# Side-chain substitutions in a minibinder against a peptidase inhibitor family I36 protein

The target is a peptidase inhibitor family I36 protein from Streptosporangiaceae, or possibly one domain of it.

Target sequence: MNRFTRWAALTAAAVTVSTGLAMPASAATAPATQATTARDGFVCPLIAAVCAFSQPGGVGRRVILVNGRARIVPPLRSAANNSAEFWCFYSEPGFRGERREVSAGETVEDFGFAVNSAKPGLCSEQ

Starting binder sequence: MSPEMDRLFEEFTNILIAKQAFVAQGKKGAEAEAIIASYIQQMKEVLKEMEKYLDEENKKLYLFFKNIVEKMQ

A model of the two together, with the target as the first chain:
């Protein structure tokens, strides 16, 4: 009886090993990346780049843009322009369809359409 | 663009975010330095893997990330 109780207690103590994604192995090694613990939107560690996101409010999958992309996967719904350039965002691949011009330093909470391509420059110059 | 390269770009970015979040906690000492060094090593490993999927479409972003890591050293 005592041996089974002690083993059960040791098993219960090992329950701490099942504490979810944040494994105790973080003591001297950085934890494996998970979709960052940041709860606030528009987490963008970069300057001179655009951080764009698959959902409104700067959440979901993050796509980093430093030059034009004629096809973006996944489609984007929001962005923070941390570059020094205007950017034009398009609803269709190949820089077509509905478009939204985003100024340097501007954050777009919701494009109002799914973005499938983007490139630096004013939309009027496209 | 290669789906593998897109995944690697996201992985790099997530590691960088995690490093910055850890640094923002302001912890000091040998354990904190080891954690930061581990993040930098993880970013280097992702950069090395990106080399397998380089093309003209993704090269500028690769070089952008490479420069970030070089400035950490």
């Amino acid at each position: 009886m005592n041996r089974f109780t002690r083993w059960a207690a040791l098993t219960a103590a090992a329950v701490t090993v099942s504490t979810g994604l944040a494994m105790p192995a973080s003591a001297a090694t950085a934890p494996a990346t998970q979709a960052t613990t940041a709860r606030d939107g528009f987490v963008c560690p970069l300057i001179a780049a655009v951080c764009a996101f698959s959902q409104p409010g700067g959440v979901g999958r993050r796509v980093i843009l430093v030059n034009g992309r004629a096809r973006i996967v996944p489609p984007l719904r929001s962005a923070a322009n941390n570059s020094a350039e205007f950017w034009c965002f398009y609803s269709e691949p190949g820089f077509r369809g509905e478009r939204r011009e985003v100024s340097a330093g501007e954050t777009v909470e919701d494009f109002g359409f799914a973005v499938n391509s983007a490139k630096p420059g004013l939309c009027s110059e496209q | 663009m290669s789906p593998e390269m897109d995944r690697l770009f996201e992985e790099f970015t997530n590691i960088l975010i995690a490093k910055q979040a850890f640094v923002a906690q302001g912890k000091k000492g040998a354990e904190a330095e080891a954690i930061i060094a581990s993040y930098i090593q993880q970013m280097k490993e992702v950069l090395k893997e990106m080399e397998k999927y380089l093309d003209e479409e993704n090269k500028k972003l690769y070089l952008f990330f490479k420069n970030i890591v070089e400035k950490m050293q």

All structures and effects described here are computed predictions, not measurements.

Round 1. F65L replaces a ring in binder helix 3 that rests against target L46. Predicted binding is essentially unchanged, and the parent sequence is kept. The leucine still meets L46, suggesting that this contact needs no aromatic ring. As the pose shifts, binder D6 gains a salt bridge to target R61 and binder M1 leaves target R69.

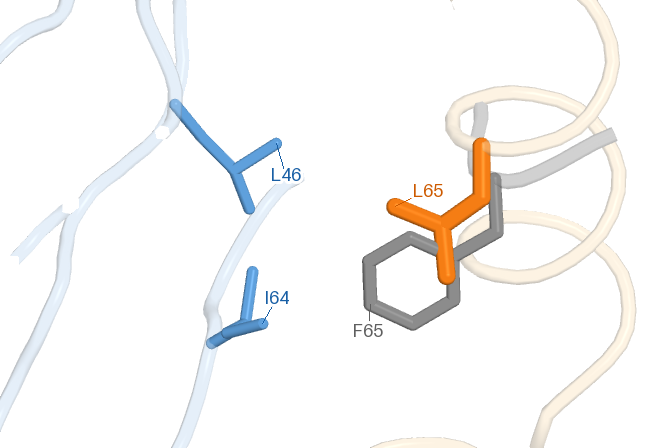
F65L beside target L46 and I64, with the old side chain in gray, the new one in orange and target residues in blue. Throughout, dashed lines are the polar contacts of just the one model drawn; the discussion ignores those that don't recur across predictions.

Round 2. I35L alters a helix 2 residue with no consistent target contact. The substitution is predicted to be neutral and is not retained. The pose moves, but leucine finds no steady partner either, and one hydrophobic isomer probably serves as well as the other.

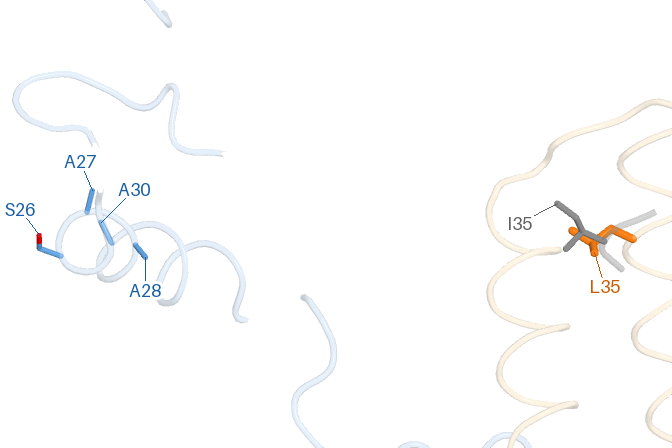
I35L with target S26, A27, A28 and A30.

Round 3. Y39V shrinks another helix 2 residue that has no regular partner on the target. Predicted affinity decreases sharply, and the binder can no longer be placed reliably. Interface contacts do not explain this, though a small, β-branched residue may support the helical fold less well.

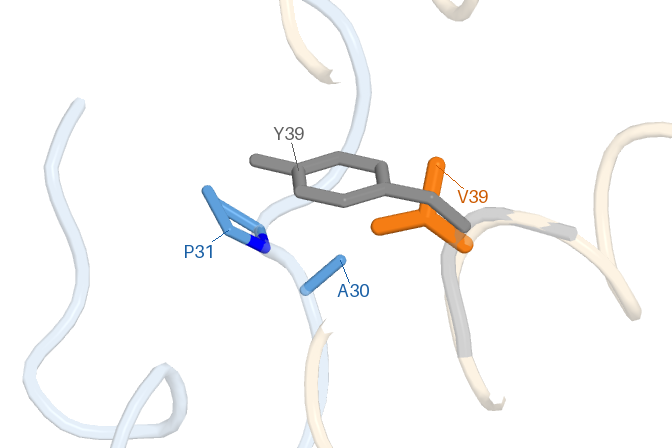
Y39V with target A30 and P31.

Round 4. E57I removes a helix 3 carboxylate from a side chain that only grazes target N67. The change is predicted to be highly damaging, leaving no well-defined complex. So faint a contact hardly accounts for the loss, which may instead reflect a need for a polar, helix-favoring residue.

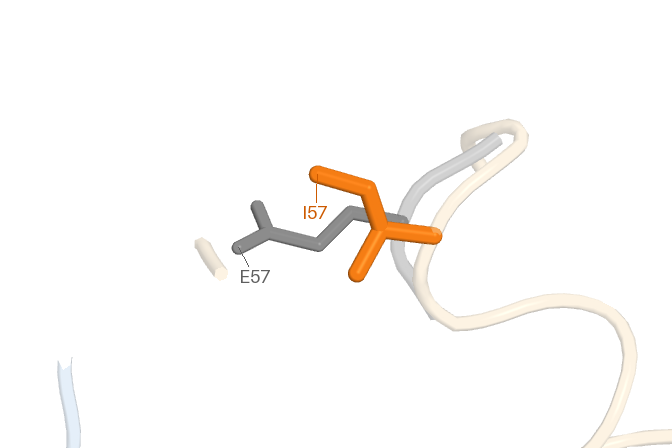
E57I, with no target residue near enough to be drawn.

Round 5. E10D shortens a helix 1 acid that lacks a stable target contact. It is predicted to be tolerated, without a gain, so the parent sequence keeps E10. In a shifted pose, the aspartate forms a salt bridge with target R62. The cost of desolvating the charges may offset their attraction.

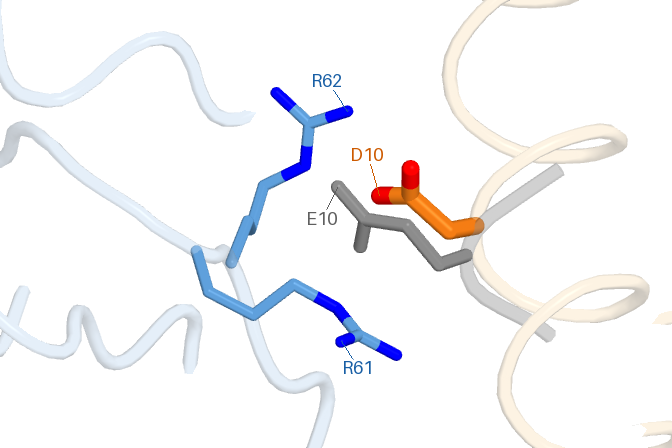
E10D beside target R61 and R62.

Round 6. Q42A trims a helix 2 glutamine that makes no lasting contact with the target. Predicted binding is greatly reduced, and the binding mode becomes uncertain. Alanine suits helices, so the loss may reflect a role of the glutamine side chain that the contacts do not reveal.

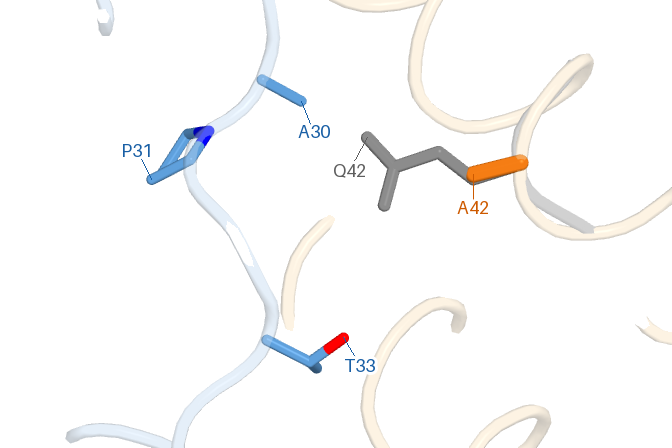
Q42A with target A30, P31 and T33.

Round 7. L61V shortens a helix 3 side chain lying against target I64 and V66. The substitution is predicted to be strongly deleterious, and no dependable pose emerges. Valine probably reaches this hydrophobic patch less well, and it is also a poorer helix former.

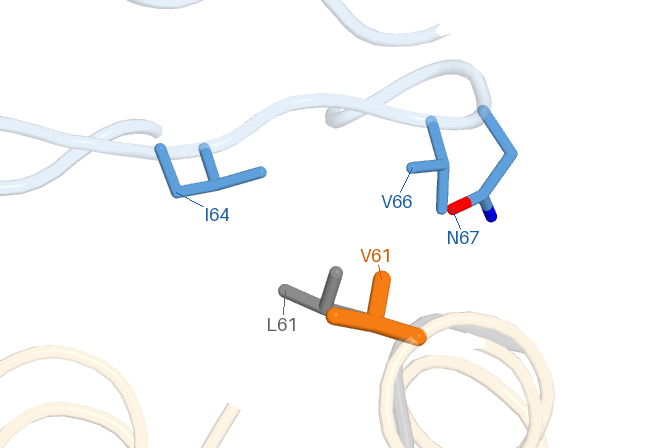
L61V with target I64, V66 and N67.

Round 8. Q42W puts a bulky indole in place of the same helix 2 glutamine, which has no steady target partner. Predicted affinity decreases steeply, with no trustworthy placement of the binder. Since both a small and a large replacement fail, the polar amide may matter more than size.

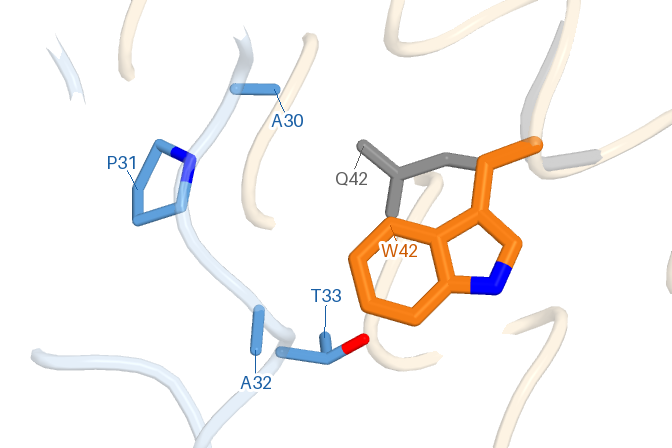
Q42W with target A30, P31, A32 and T33.

Round 9. T13S removes a methyl group from a helix 1 residue nestled among target P45, R62 and I64. Predicted binding is improved, and the variant becomes the parent sequence. Serine stays against I64 and hydrogen-bonds to R62, while binder E10 gains packing and a salt bridge with target R61. Losing the methyl may free the hydroxyl to face the arginine and let the helix settle more favorably.

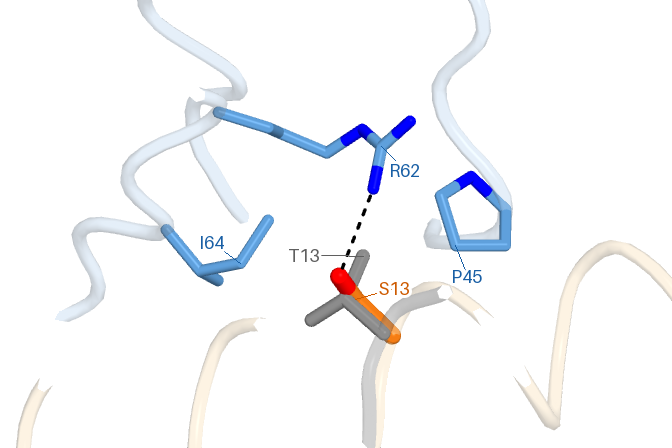
T13S among target P45, R62 and I64.

Round 10. Q20N shortens a helix 1 residue that touches target P45 and hydrogen-bonds to its backbone. The change is predicted to be severely damaging, and the complex is no longer well defined. Asparagine retains the amide, so insufficient reach is a likely cause.

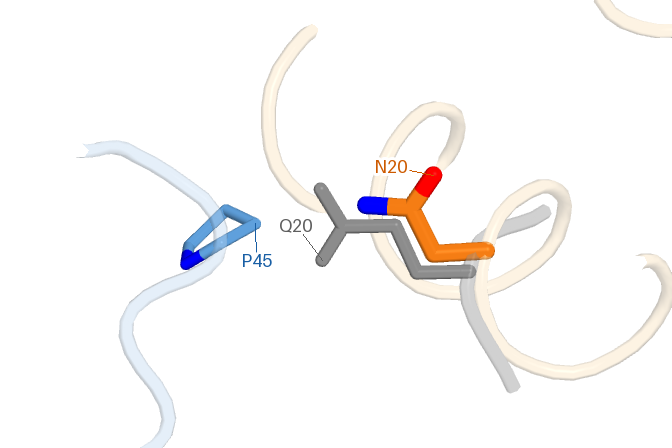
Q20N beside target P45.

Round 11. L61V, at the helix 3 position facing target I64 and V66, is now made in the parent sequence carrying S13. Predicted binding is again greatly reduced, without a reliable pose. The same result in both backgrounds supports a need for leucine's length or shape.

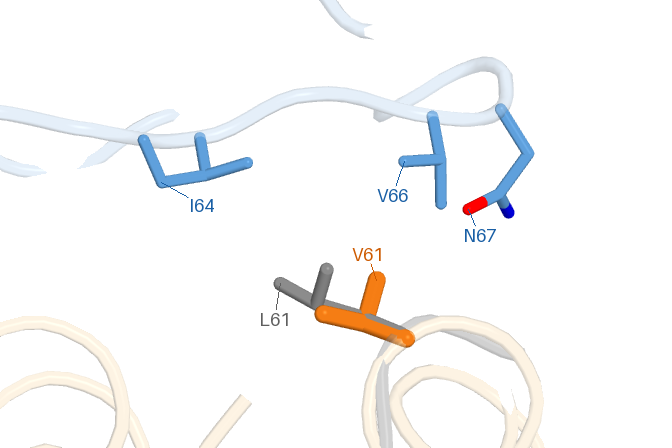
L61V near target I64, V66 and N67.

Round 12. I17L moves the branch point of a helix 1 side chain that sits on target V43 and P45. Predicted affinity decreases markedly. Leucine touches the same residues, but the pose shifts and binder E10 loses its packing against target R61. Isoleucine's exact shape may set the position of the helix, although these modest contact changes explain the large loss only in part.

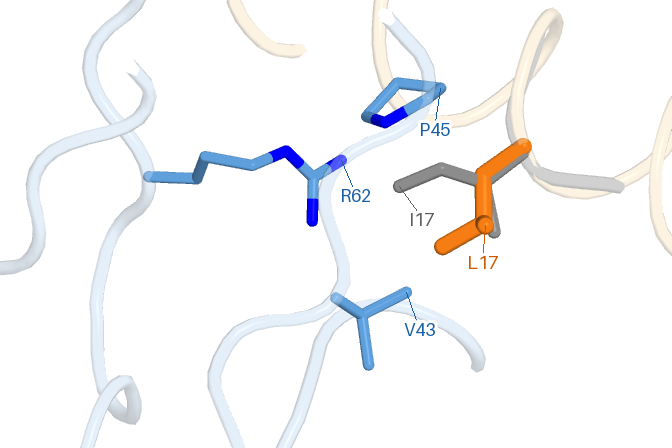
I17L with target V43, P45 and R62.

Round 13. Q20F exchanges the amide that bonds to the backbone of target P45 for an aromatic ring. It is predicted to be highly deleterious, and the binder's placement is unresolved. Rings often stack well on proline, but this one cannot supply the hydrogen bond. Taken with Q20N, the result suggests that both length and polarity count.

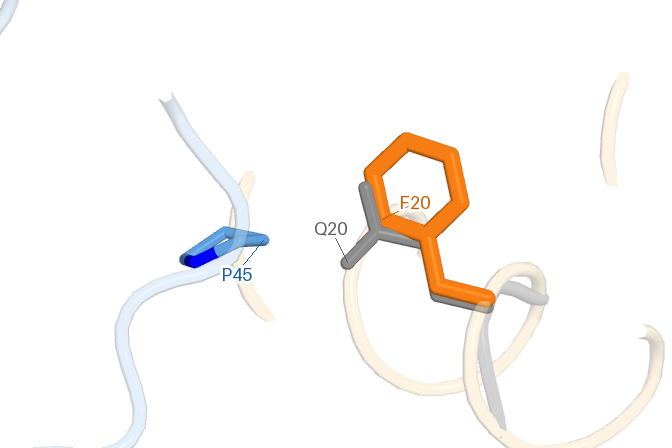
Q20F beside target P45.

Round 14. I17Q places a polar side chain where isoleucine covers target V43 and P45. Predicted binding is much reduced, and no credible pose remains. An amide is probably costly to bury on this nonpolar surface, and I17L indicates that hydrophobicity alone is not enough either.

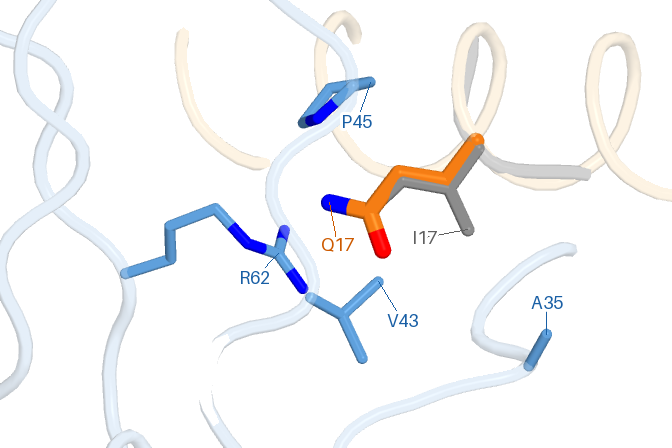
I17Q with target A35, V43, P45 and R62.

Round 15. L16W enlarges a helix 1 residue in contact with target P45 and L46. The substitution is predicted to be very damaging, leaving the docking uncertain. The indole is probably too large for the space beside this target loop.

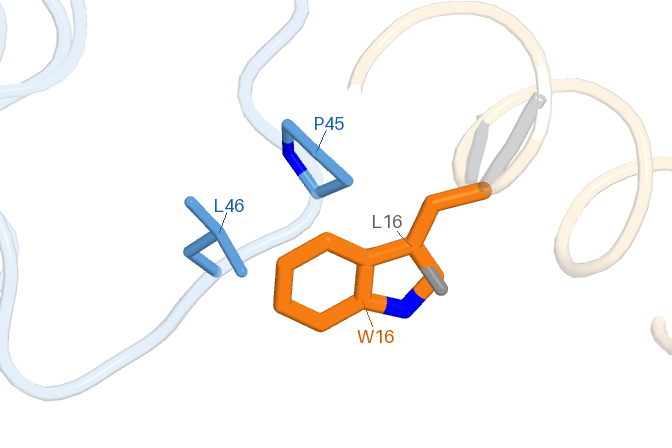
L16W beside target P45 and L46.

Round 16. F64L, made in a parent sequence that still carries only T13S, replaces a helix 3 ring spanning target L46, A48, A49 and V66. Predicted affinity increases, and the substitution is carried forward. Leucine keeps a firm contact only with L46, but the pose shifts and binder E57 gains packing and a salt bridge with target R69. The benefit may come from this repositioning more than from local fit.

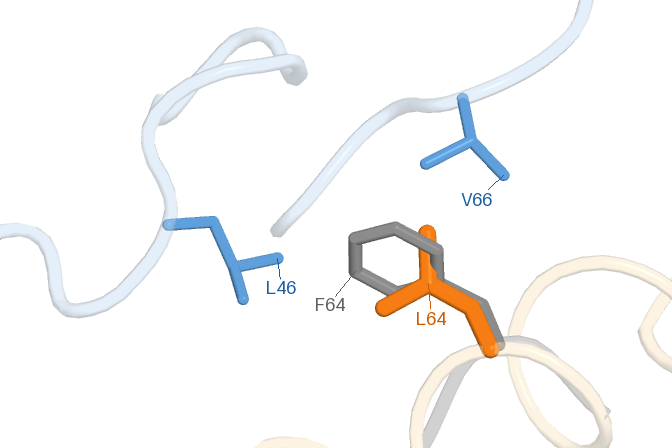
F64L with target L46 and V66.

Round 17. F9N puts a small amide in place of a helix 1 ring with no persistent target contact. It is predicted to be advantageous and joins the parent sequence. Asparagine lies against target I64 and hydrogen-bonds to its backbone, plausibly anchoring the helix to that strand. In the shifted pose, binder S13 gains packing with target P45 and I64, and binder I17 reaches target C44. These gains appear to outweigh the contacts lost between binder Q20 and target P45, and between binder L64 and target L46.

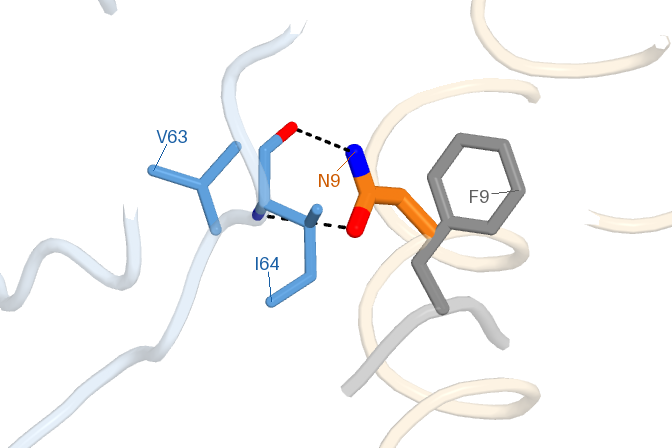
F9N beside target V63 and I64.

Round 18. D6E lengthens the helix 1 acid that forms a salt bridge with target R69. Predicted affinity decreases drastically, and no convincing complex is modelled. Because the charge is conserved, the position of the carboxylate is probably what matters.

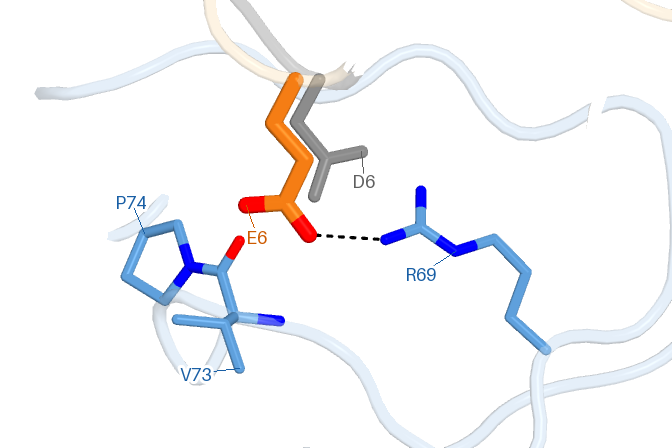
D6E with target R69, V73 and P74.

Round 19. L64F restores the helix 3 phenylalanine where leucine now only brushes target I47, A49 and V66. The reversal is predicted to be beneficial and is kept. The ring settles against each of these residues, and binder L16 gains target I47, although binder L61 loses target I64. The contrast with round 16 suggests that the pose adopted with N9 leaves a space that the larger side chain fills better.

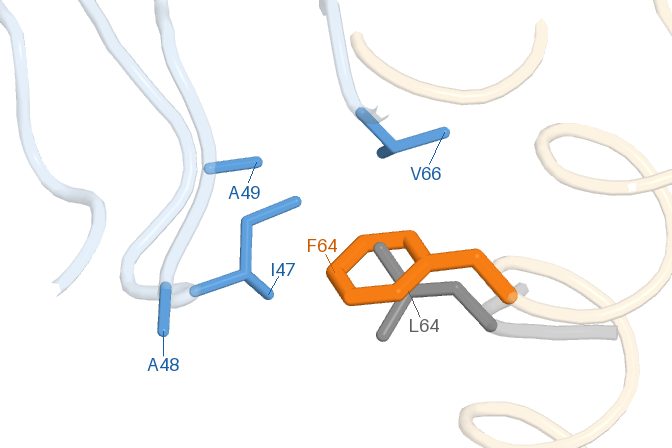
L64F among target I47, A48, A49 and V66.

The best design is F9N/T13S, and its predicted binding is greatly improved over the start, with a confidently modelled interface.

Final binder sequence: MSPEMDRLNEEFSNILIAKQAFVAQGKKGAEAEAIIASYIQQMKEVLKEMEKYLDEENKKLYLFFKNIVEKMQ

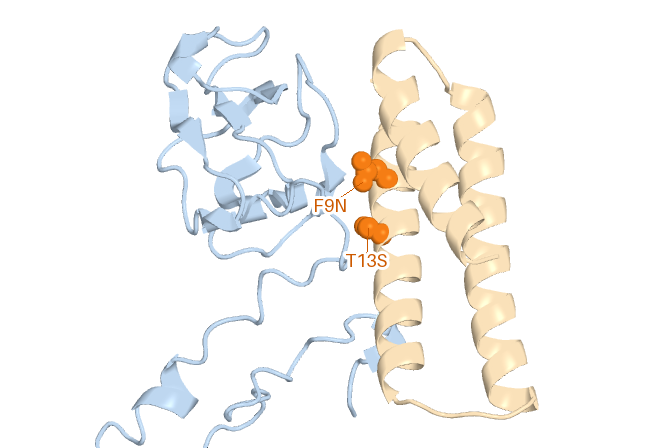
The whole final complex, with the target in pale blue, the binder in pale orange and the F9N/T13S side chains as orange spheres.

The predictions favor a binder whose first helix offers precisely sized polar groups to the target's R62–I64 strand and nearby arginines. Binder N9 bonds to the backbone of target I64, and binder S13 and N14 bond to target R62. The binder acids D6 and E10 pair with target R69 and R61, respectively. Further along, the target's V43–I47 loop suits leucine at binder position 16, isoleucine at 17 and the long amide of glutamine at 20, which bonds to the backbone of target L46 in the final model.

On helix 3, the predictions favor L61 against target V66 and, once N9 is present, F64 across target I47, A49 and V66. The preference at binder position 64 depends on the rest of the interface and is worth retesting after a change of pose. The predictions disfavor tryptophan at binder position 16, glutamine at 17 and phenylalanine at 20, as well as the seemingly conservative D6E, I17L, Q20N and L61V. They also favor keeping binder Y39, Q42 and E57, where little or no initial target contact does not mean that a residue can be freely replaced.